Editing a minibinder against Immunity protein 48

The target is Immunity protein 48 from Eubacteriales, possibly a single domain of it: MEVSEYFQAANYISDEIFRASKTDTSKMNEQEKQIMGAFCFGALNGYSLENRISTVQIQSAMIAILVQKLQYDPSVAAQFFDFLVKCAEKDYHPTMNVIIHRGVEGYYQLEDSNKLRENISYIHKMVKKYNK

The starting design is a minibinder of 89 residues: HRRRRDESDDDRRRRRRDRFDEGAEYFKAVTKVFAEIMQLLADGKLSVEEILAVLKREFEKLEKRFGDKLGEFIEKDYEVIKEYIEANA

The two are predicted to dock like this:
């Protein structure tokens, strides 16, 4: 897959996810940014299940989303990406693992904005309940 | 005669979860290989040919460990990282 094609897909996927969110990305707090970052990571992996995107391409797309759309400093974005990779293993961080897997499902919900919105809303409620 | 709509949403979710989980160890392993390659490029102490040899050796290990289930992903990652090395020579 050419570089321009996977960037276009990643931009589309992340834009639909942020559009389904209630909160403008410029107004998100740190917890909300981490949730949305984990969800996007899951969604790009969902796209990869169907389109055979390389691991390097997922990493590049995720760092671009974190820096350009969620306003992370590049070094912090790289650290958070490494953390997300570890969270792909269930026992490392169970809550983030759930968010990532919900992101995988979110990829299949991109054309159903109500389902996508409900999915994202559930995650924010779940995290709020556990992190009171 | 029934249509192909018998698979439940739960079955589809489980299949996608299993496929993601199957690849999670590979994702972690290949990310470490790419990090090593990026460090070798930044150090500038090895030639392109030497860095490509490191890539080849690391991907032979990945192929032995994961090749039965993930061979297509391994081949794609190898090609992308090889192109990255050659572009940054």
């Amino acid at each position: 897959m050419e570089v321009s094609e996977y960037f276009q897909a990643a931009n589309y996927i992340s834009d639909e996810i942020f559009r389904a969110s209630k909160t403008d990305t410029s107004k998100m707090n740190e917890q909300e940014k981490q949730i949305m970052g984990a969800f996007c990571f899951g969604a790009l992996n969902g796209y990869s299940l169907e389109n055979r995107i390389s691991t390097v391409q997922i990493q590049s797309a995720m760092i671009a989303i974190l820096v350009q759309k969620l306003q992370y400093d590049p070094s912090v974005a790289a650290q958070f990406f490494d953390f997300l990779v570890k969270c792909a293993e269930k026992d490392y961080h169970p809550t983030m693992n759930v968010i990532i897997h919900r992101g995988v499902e979110g990829y299949y919900q991109l054309e159903d904005s109500n389902k996508l919105r409900e999915n994202i809303s559930y995650i924010h409620k779940m995290v709020k309940k556990y992190n009171k | 005669h029934r249509r192909r709509r018998d698979e439940s949403d739960d079955d589809r979710r489980r299949r996608r979860r299993d496929r993601f989980d199957e690849g999670a160890e590979y994702f972690k392993a290949v990310t470490k290989v790419f990090a090593e390659i990026m460090q070798l490029l930044a150090d500038g102490k090895l030639s392109v040919e030497e860095i490509l040899a490191v890539l080849k050796r690391e991907f032979e290990k990945l192929e032995k460990r994961f090749g039965d289930k993930l061979g297509e992903f391994i081949e794609k990652d190898y090609e992308v990282i090889k192109e990255y090395i050659e572009a940054n020579a």

The site is mostly helical. It offers the binder nonpolar and aromatic side chains such as Leu49, Val56, Val85, Val104 and Tyr108, polar ones such as Thr55 and His101, and the acidic Glu89 and Glu105. A loop presents Arg52, Ile53 and Ser54. The binder's first helix runs across the site, while its second helix lies against that loop and the residues just after it.

Every structure and outcome here is a computer prediction, not a measurement. Edits are always made to the binder, and each trial is compared with the best design so far, which at first is the starting design.

Problem: What happens in trial 1, which changes arginine 16 to leucine in the first helix and phenylalanine 73 to tyrosine in the second?

Solution: The variant is predicted to bind more weakly, and it is set aside. Leu16 still rests on the target's Tyr108 but cannot form the salt bridge that arginine makes with Glu105. Tyr73 lies against the target's Arg52, which phenylalanine only grazes. The binder also loses the contacts of Arg13 with Glu105 and of Ala24 with Ala88. The missing salt bridge is a plausible cause, though the effects of the two edits cannot be separated.

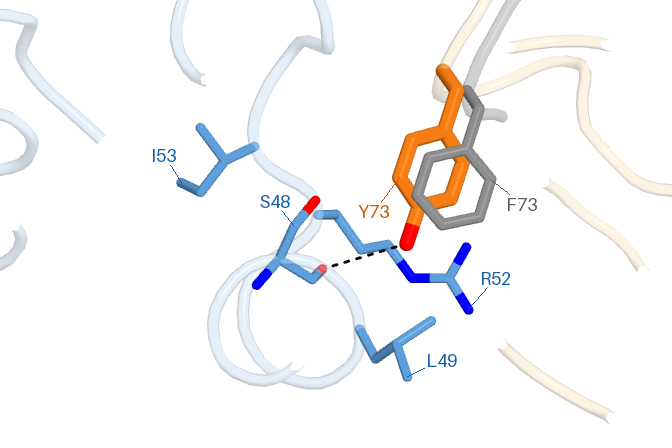
Phenylalanine 73 to tyrosine beside the target's Ser48, Leu49, Arg52 and Ile53, with the old side chain in gray, the new one in orange and target residues in blue. Here and below, any dashes link polar atoms that lie close in one sampled model; some don't hold up in repeat predictions, and the text doesn't count them.

Problem: How does the design fare in trial 2, with arginine 16 to lysine and phenylalanine 34 to asparagine, both in the first helix?

Solution: Predicted affinity falls sharply, and no reliable binding arrangement emerges. Lysine keeps the positive charge but lacks the flat guanidinium group of arginine, which may suit the target's Glu105 and Tyr108. Asparagine puts a small polar amide where a ring covers the target's nonpolar Val56. Either edit could be responsible, and neither is kept.

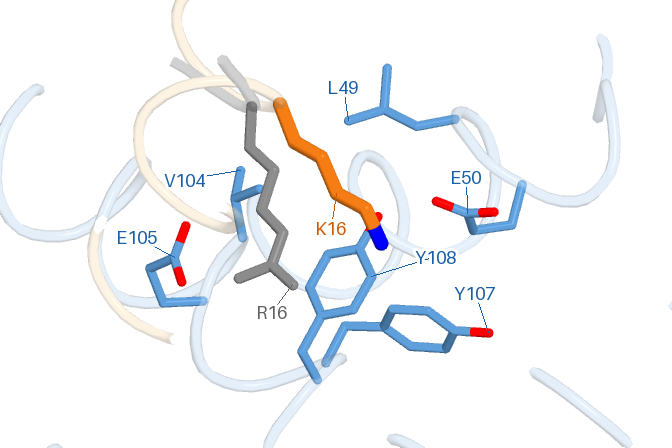
Arginine 16 to lysine, laid onto the earlier design's pose, near the target's Val104, Glu105 and Tyr108.

Problem: Trial 3 changes only arginine 16 to histidine. What is the effect?

Solution: The edit is predicted to be very damaging, and it is dropped. The model cannot place the variant with confidence, so there are no new contacts to read. Histidine is shorter than arginine and usually uncharged, and one inference is that this version of the binder depends on the salt bridge to the target's Glu105.

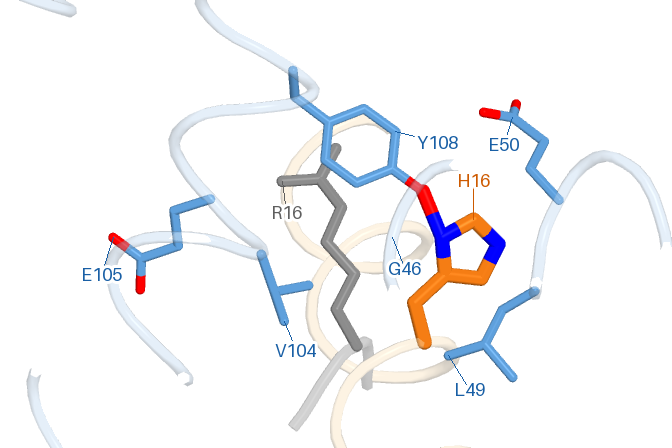
Arginine 16 to histidine, with the target's Leu49, Val104, Glu105 and Tyr108 among the residues drawn.

Problem: What follows in trial 4 from arginine 13 to phenylalanine and arginine 19 to valine, both in the first helix?

Solution: The variant ranks far worse, has no dependable pose and is discarded. In the starting design, Arg13 lies against the target's Glu105, while Arg19 touches the target's Leu49 and hydrogen bonds to its backbone. Valine's side chain cannot make that bond, and phenylalanine offers little to an acidic neighbor. The trial does not show which change matters more.

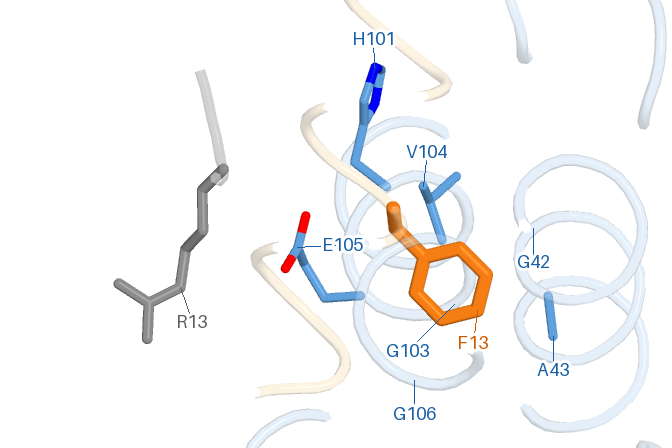
Arginine 13 to phenylalanine, laid onto the earlier design's pose, near the target's His101, Val104 and Glu105.

Problem: Trial 5 reverses a charge, changing arginine 13 to glutamate. How does it compare?

Solution: The edit is predicted to be tolerated, ranking about level with the starting design, which stays in place. Glu13 still touches the target's Glu105, although two negative charges now sit close together. This suggests that the charge at position 13 contributes little.

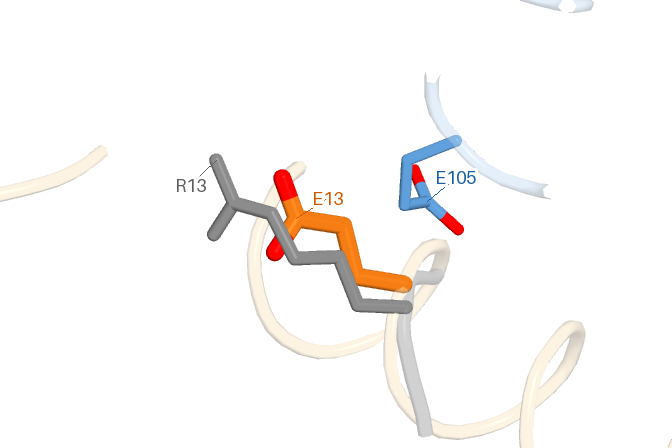
Arginine 13 to glutamate beside the target's Glu105.

Problem: And what of arginine 13 to lysine in trial 6?

Solution: Predicted affinity is essentially unchanged, and the edit is not adopted. Lys13 lies against the target's Glu105 much as arginine does, and neither forms a salt bridge with it. The position appears to accept long, flexible side chains of either charge.

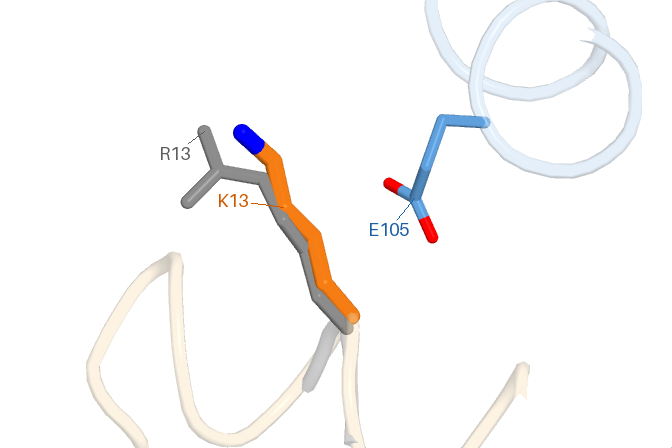
Arginine 13 to lysine beside the target's Glu105.

Problem: What does trial 7, arginine 16 to alanine, do to the design?

Solution: It is expected to reduce affinity greatly, and it is not retained. No trustworthy complex is modelled. Alanine's methyl group can neither bond to the target's Glu105 nor offer much surface to Tyr108, so the likely explanation is that both of arginine's interactions go at once.

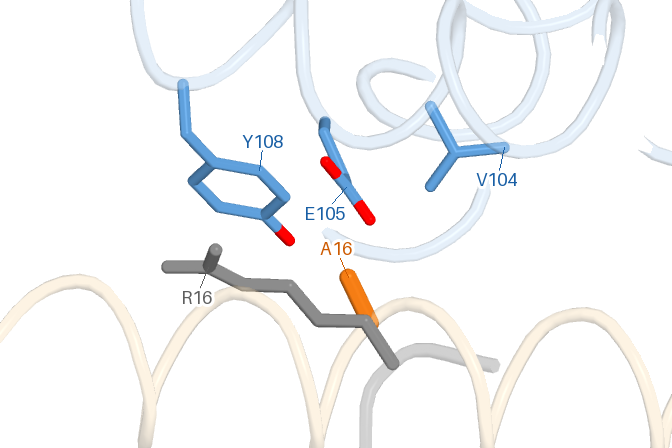
Arginine 16 to alanine, with the target's Val104, Glu105 and Tyr108.

Problem: Trial 8 combines valine 30 to threonine in the first helix with lysine 76 to tryptophan in the second. What results?

Solution: The variant is predicted to bind far more weakly, with its placement left uncertain, and both edits are dropped. Val30 normally sits against the target's Thr55, and threonine makes that spot more polar. Lys76 lies along the target's Ser54, where a rigid, bulky tryptophan might crowd the loop. Both explanations are possible, and neither is isolated.

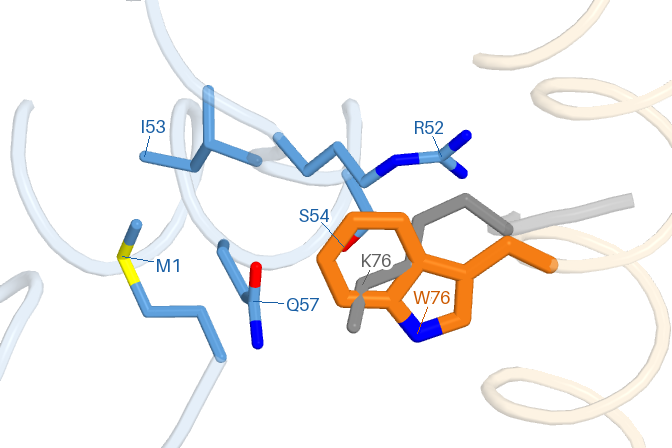
Lysine 76 to tryptophan near the target's Arg52, Ile53, Ser54 and Gln57.

Problem: How does lysine 76 to glutamate perform in trial 9?

Solution: It ranks worse, so lysine stays. Glu76 only brushes the target's Met1, Arg52 and Ser54, losing lysine's firmer contact with Ser54 and forming no salt bridge with Arg52. Elsewhere, the binder's Arg16 gains contact with Leu49 and its Asp77 bonds to the backbone of Val56, while its Ala24 slips off Ala88. Lysine's long, slender chain may simply follow the loop better.

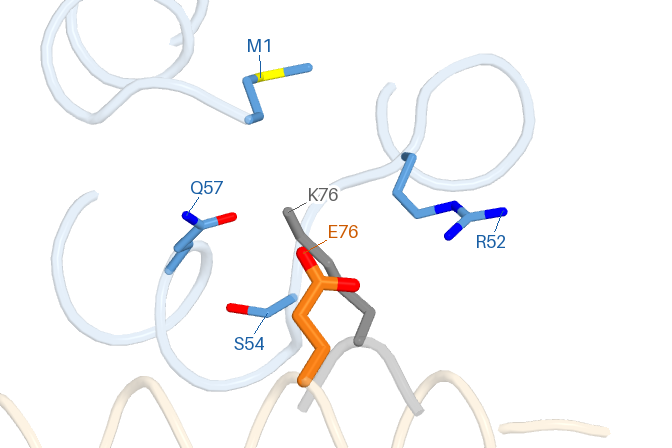
Lysine 76 to glutamate, with the target's Met1, Arg52, Ser54 and Gln57.

Problem: Trial 10 changes arginine 17 to lysine and phenylalanine 27 to arginine, both in the first helix. How does the pair do?

Solution: Predicted affinity rises, and both edits enter the best design so far. Lys17 keeps arginine's contact with the target's His101. Phe27 sits among the target's Phe41, Thr55, Ile58, Phe81 and Val85, whereas Arg27 retains only Thr55, and the binder's Ala24 loosens from Ala88. The second helix, however, engages more closely: Asp77 gains hydrogen bonds to the target's Ser54 and the backbone of Val56, and Val80 reaches Gln57. Giving up nonpolar packing would normally be a cost, so a better seating of the second helix may compensate. Neither edit can take the credit alone.

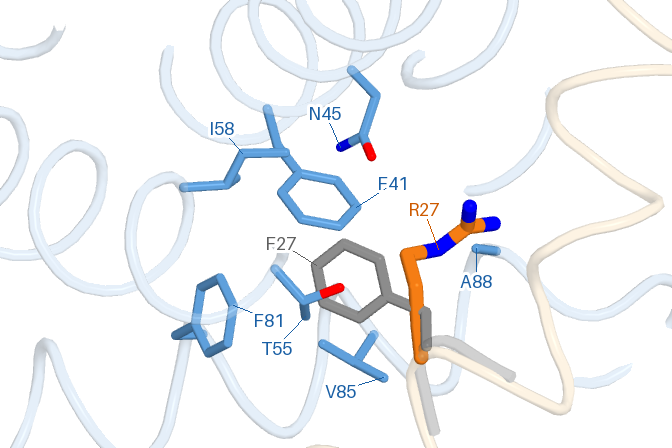
Phenylalanine 27 to arginine amid the target's Phe41, Thr55, Ile58, Phe81 and Val85.

Problem: What comes of lysine 28 to leucine, in the first helix, in trial 11?

Solution: The edit is predicted to be severely damaging and is left out. The model finds no convincing way to dock the variant. Lys28 does two jobs, resting on the target's Val85 and forming a salt bridge with Glu89. Leucine could supply nonpolar contact but no charge, which suggests that the salt bridge is important.

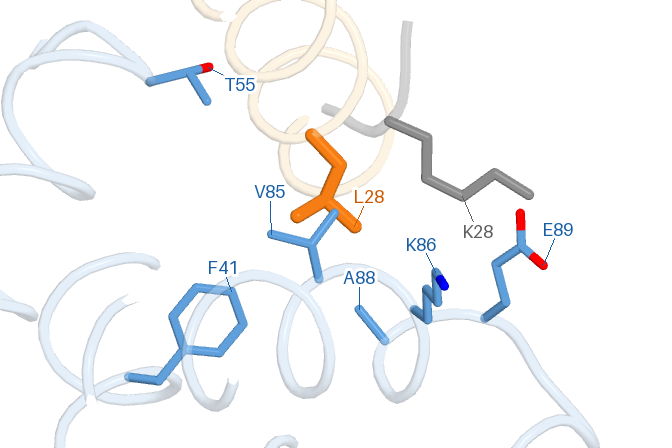
Lysine 28 to leucine, laid onto the earlier design's pose, near the target's Val85, Ala88 and Glu89.

Problem: Trial 12 changes arginine 16 to glutamate. What is predicted?

Solution: Predicted affinity falls steeply, no pose is well supported, and arginine remains. Glutamate replaces an attraction to the target's Glu105 with a probable repulsion. The same swap is tolerated at position 13, presumably because that residue merely touches Glu105 while residue 16 bonds to it.

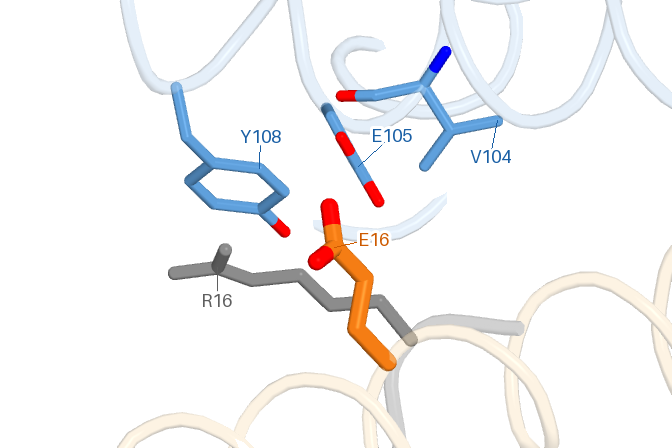
Arginine 16 to glutamate, with the target's Val104, Glu105 and Tyr108.

Problem: What do lysine 28 to glutamate and phenylalanine 34 to leucine do together in trial 13?

Solution: The variant ranks much worse and is discarded. The binder shifts on the target. Glu28 loses lysine's contacts with Val85 and Glu89 and ends up near the target's Asp82, another negative charge. Leu34 leaves the target's Val56 for Ser60 and Ile63. The binder's Arg19 loses a salt bridge with Glu50, and its Arg27 comes off Thr55. The move does separate the binder's Glu25 from the like-charged Glu89, evidently to little benefit. The charge reversal may drive the shift, but the leucine could contribute.

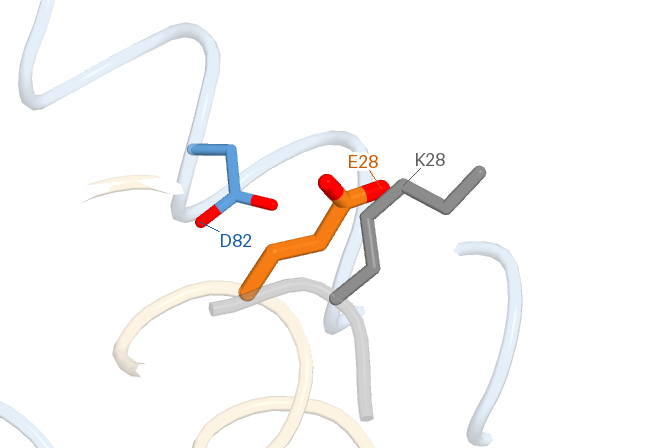
Lysine 28 to glutamate near the target's Asp82, with the old binder laid onto the new pose.

Problem: Trial 14 pairs tyrosine 26 to phenylalanine with phenylalanine 34 to leucine, both in the first helix. How does it turn out?

Solution: The pair is expected to reduce affinity substantially, and neither edit is kept. Residue 26 only skims the target's Thr55, with or without its hydroxyl. Leu34 still meets the target's Val56 and also touches Gln59. These contacts do not explain so large a fall. Every variant lacking Phe34 ranks far worse, hinting that the ring matters, but each also carries a second edit.

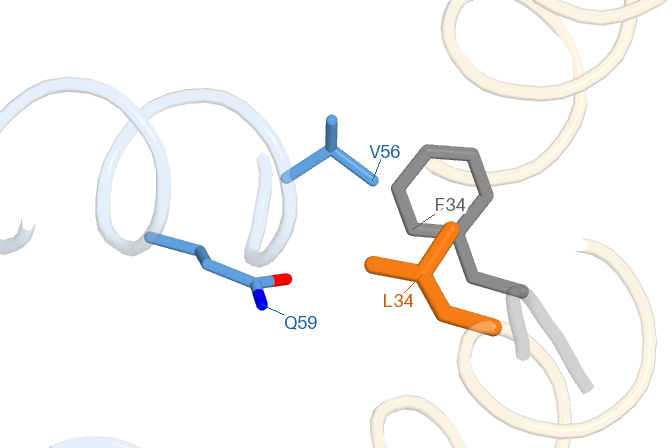
Phenylalanine 34 to leucine beside the target's Val56 and Gln59.

Problem: What is the effect of methionine 38 to glutamine, in the first helix, in trial 15?

Solution: The edit is predicted to be advantageous and is carried forward. Neither side chain makes lasting contact with the target, so the contacts leave the gain unexplained. A polar glutamine might suit the binder's own surface better, but that is conjecture.

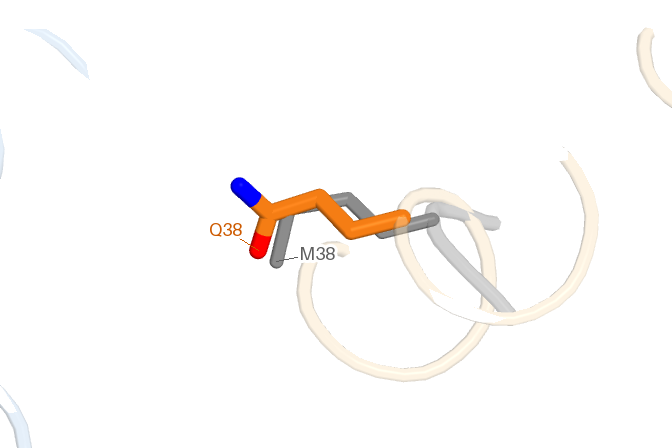
Methionine 38 to glutamine, with no target residue near enough to be drawn.

Problem: Trial 16 changes arginine 16 to histidine in the design that now carries Lys17, Arg27 and Gln38. What happens?

Solution: The variant is predicted to bind more tightly and becomes the best design so far. His16 replaces the salt bridge to the target's Glu105 with a hydrogen bond and keeps the contact with Tyr108. In the second helix, Phe73 now settles against the target's Leu49 and Ile53. The identical edit ranks far worse in trial 3, so its effect depends on the rest of the binder. Perhaps the intervening edits seat the helix so that a shorter side chain can serve.

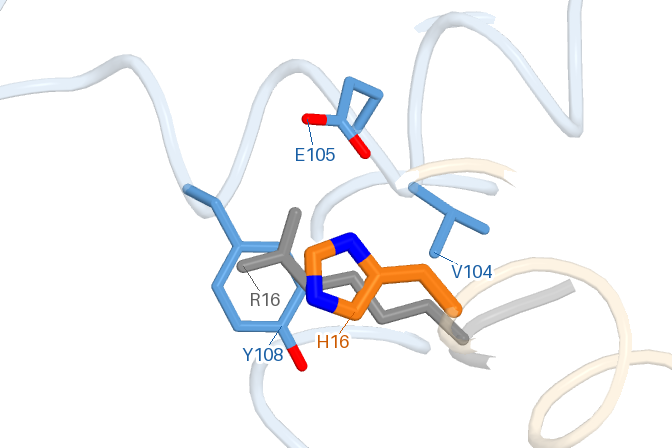
Arginine 16 to histidine, with the target's Val104, Glu105 and Tyr108.

Problem: How does arginine 12 to glutamine, in the first helix, fare in trial 17?

Solution: Predicted affinity holds about steady, and the edit is not taken up. Arg12 only grazes the target's Glu105, and Gln12 has no persistent contact. The binder's Asp9 gains a salt bridge with the target's Lys115 without a clear net benefit, suggesting that this edge of the interface counts for little.

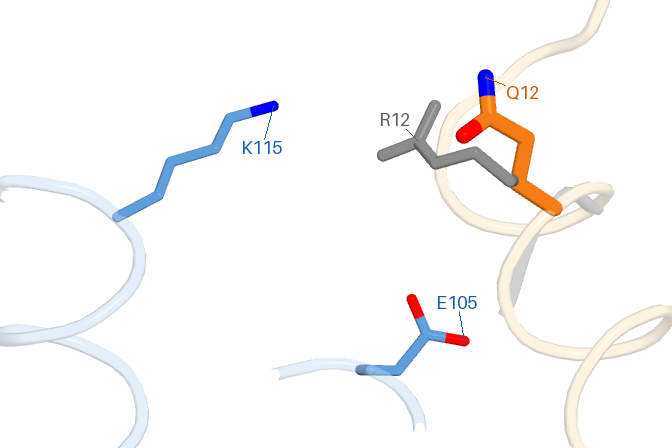
Arginine 12 to glutamine, with the target's Glu105 and Lys115.

Problem: What does alanine 24 to isoleucine, in the first helix, bring in trial 18?

Solution: The variant is predicted to bind much more weakly, and alanine stays. No credible bound arrangement appears. Ala24 makes only slight contact with the target's Ala88, but that need not mean there is room to spare. A branched isoleucine probably crowds the spot and holds the helix away.

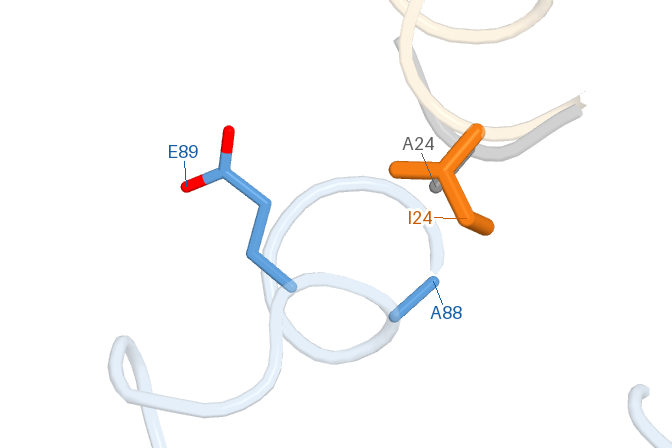
Alanine 24 to isoleucine near the target's Ala88 and Glu89.

The overall best is the design from trial 16, which carries arginine 16 to histidine, arginine 17 to lysine, phenylalanine 27 to arginine and methionine 38 to glutamine. It ranks far better than the start, and its interface is predicted with confidence.

Its sequence is: HRRRRDESDDDRRRRHKDRFDEGAEYRKAVTKVFAEIQQLLADGKLSVEEILAVLKREFEKLEKRFGDKLGEFIEKDYEVIKEYIEANA

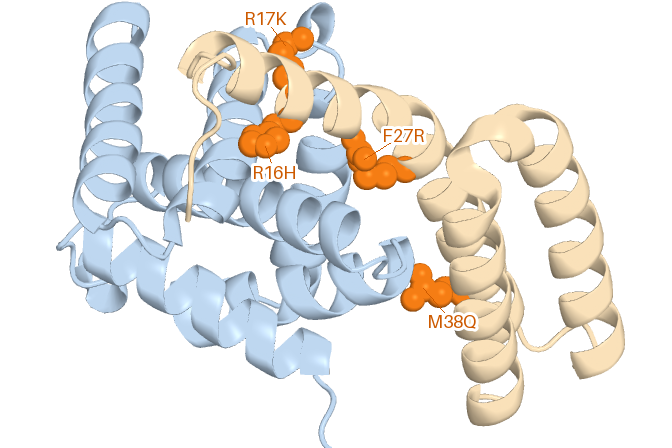
The whole final complex, with the target in pale blue, the binder in pale orange and the side chains that differ from the start as orange spheres.

What, then, does this target want? On the binder's first helix, the predictions favor a residue at 16 that can both bond to the target's Glu105 and rest on Tyr108. Arginine serves in the starting design, and histidine does better only in the later one. They also favor a positive lysine at 28 facing Glu89 and a small residue at 24 opposite Ala88. Lys17 and Arg27 are favored as a pair, as is Gln38 away from the interface. Positions 12 and 13 appear forgiving of the charged or polar residues tried.

The modelled interface also rests on binder residues never edited alone. Phe20 lies among the target's Asn45, Ala88, Ile100, His101 and Val104, Asp21 hydrogen bonds to His101, Arg19 engages Leu49 and Glu50, and Phe34 covers Val56. On the second helix, Glu72 pairs with the target's Arg52, Phe73 meets Leu49 and Ile53, Asp77 hydrogen bonds along Ser54 to Val56, and Val80 and Ile81 add nonpolar cover over Val56. Beside them, lysine is preferred to glutamate at 76.

The predictions argue against alanine or an acid at 16, removing the positive charge at 28 and adding branched bulk at 24. Less firmly, they argue against giving up the aromatic ring at 34.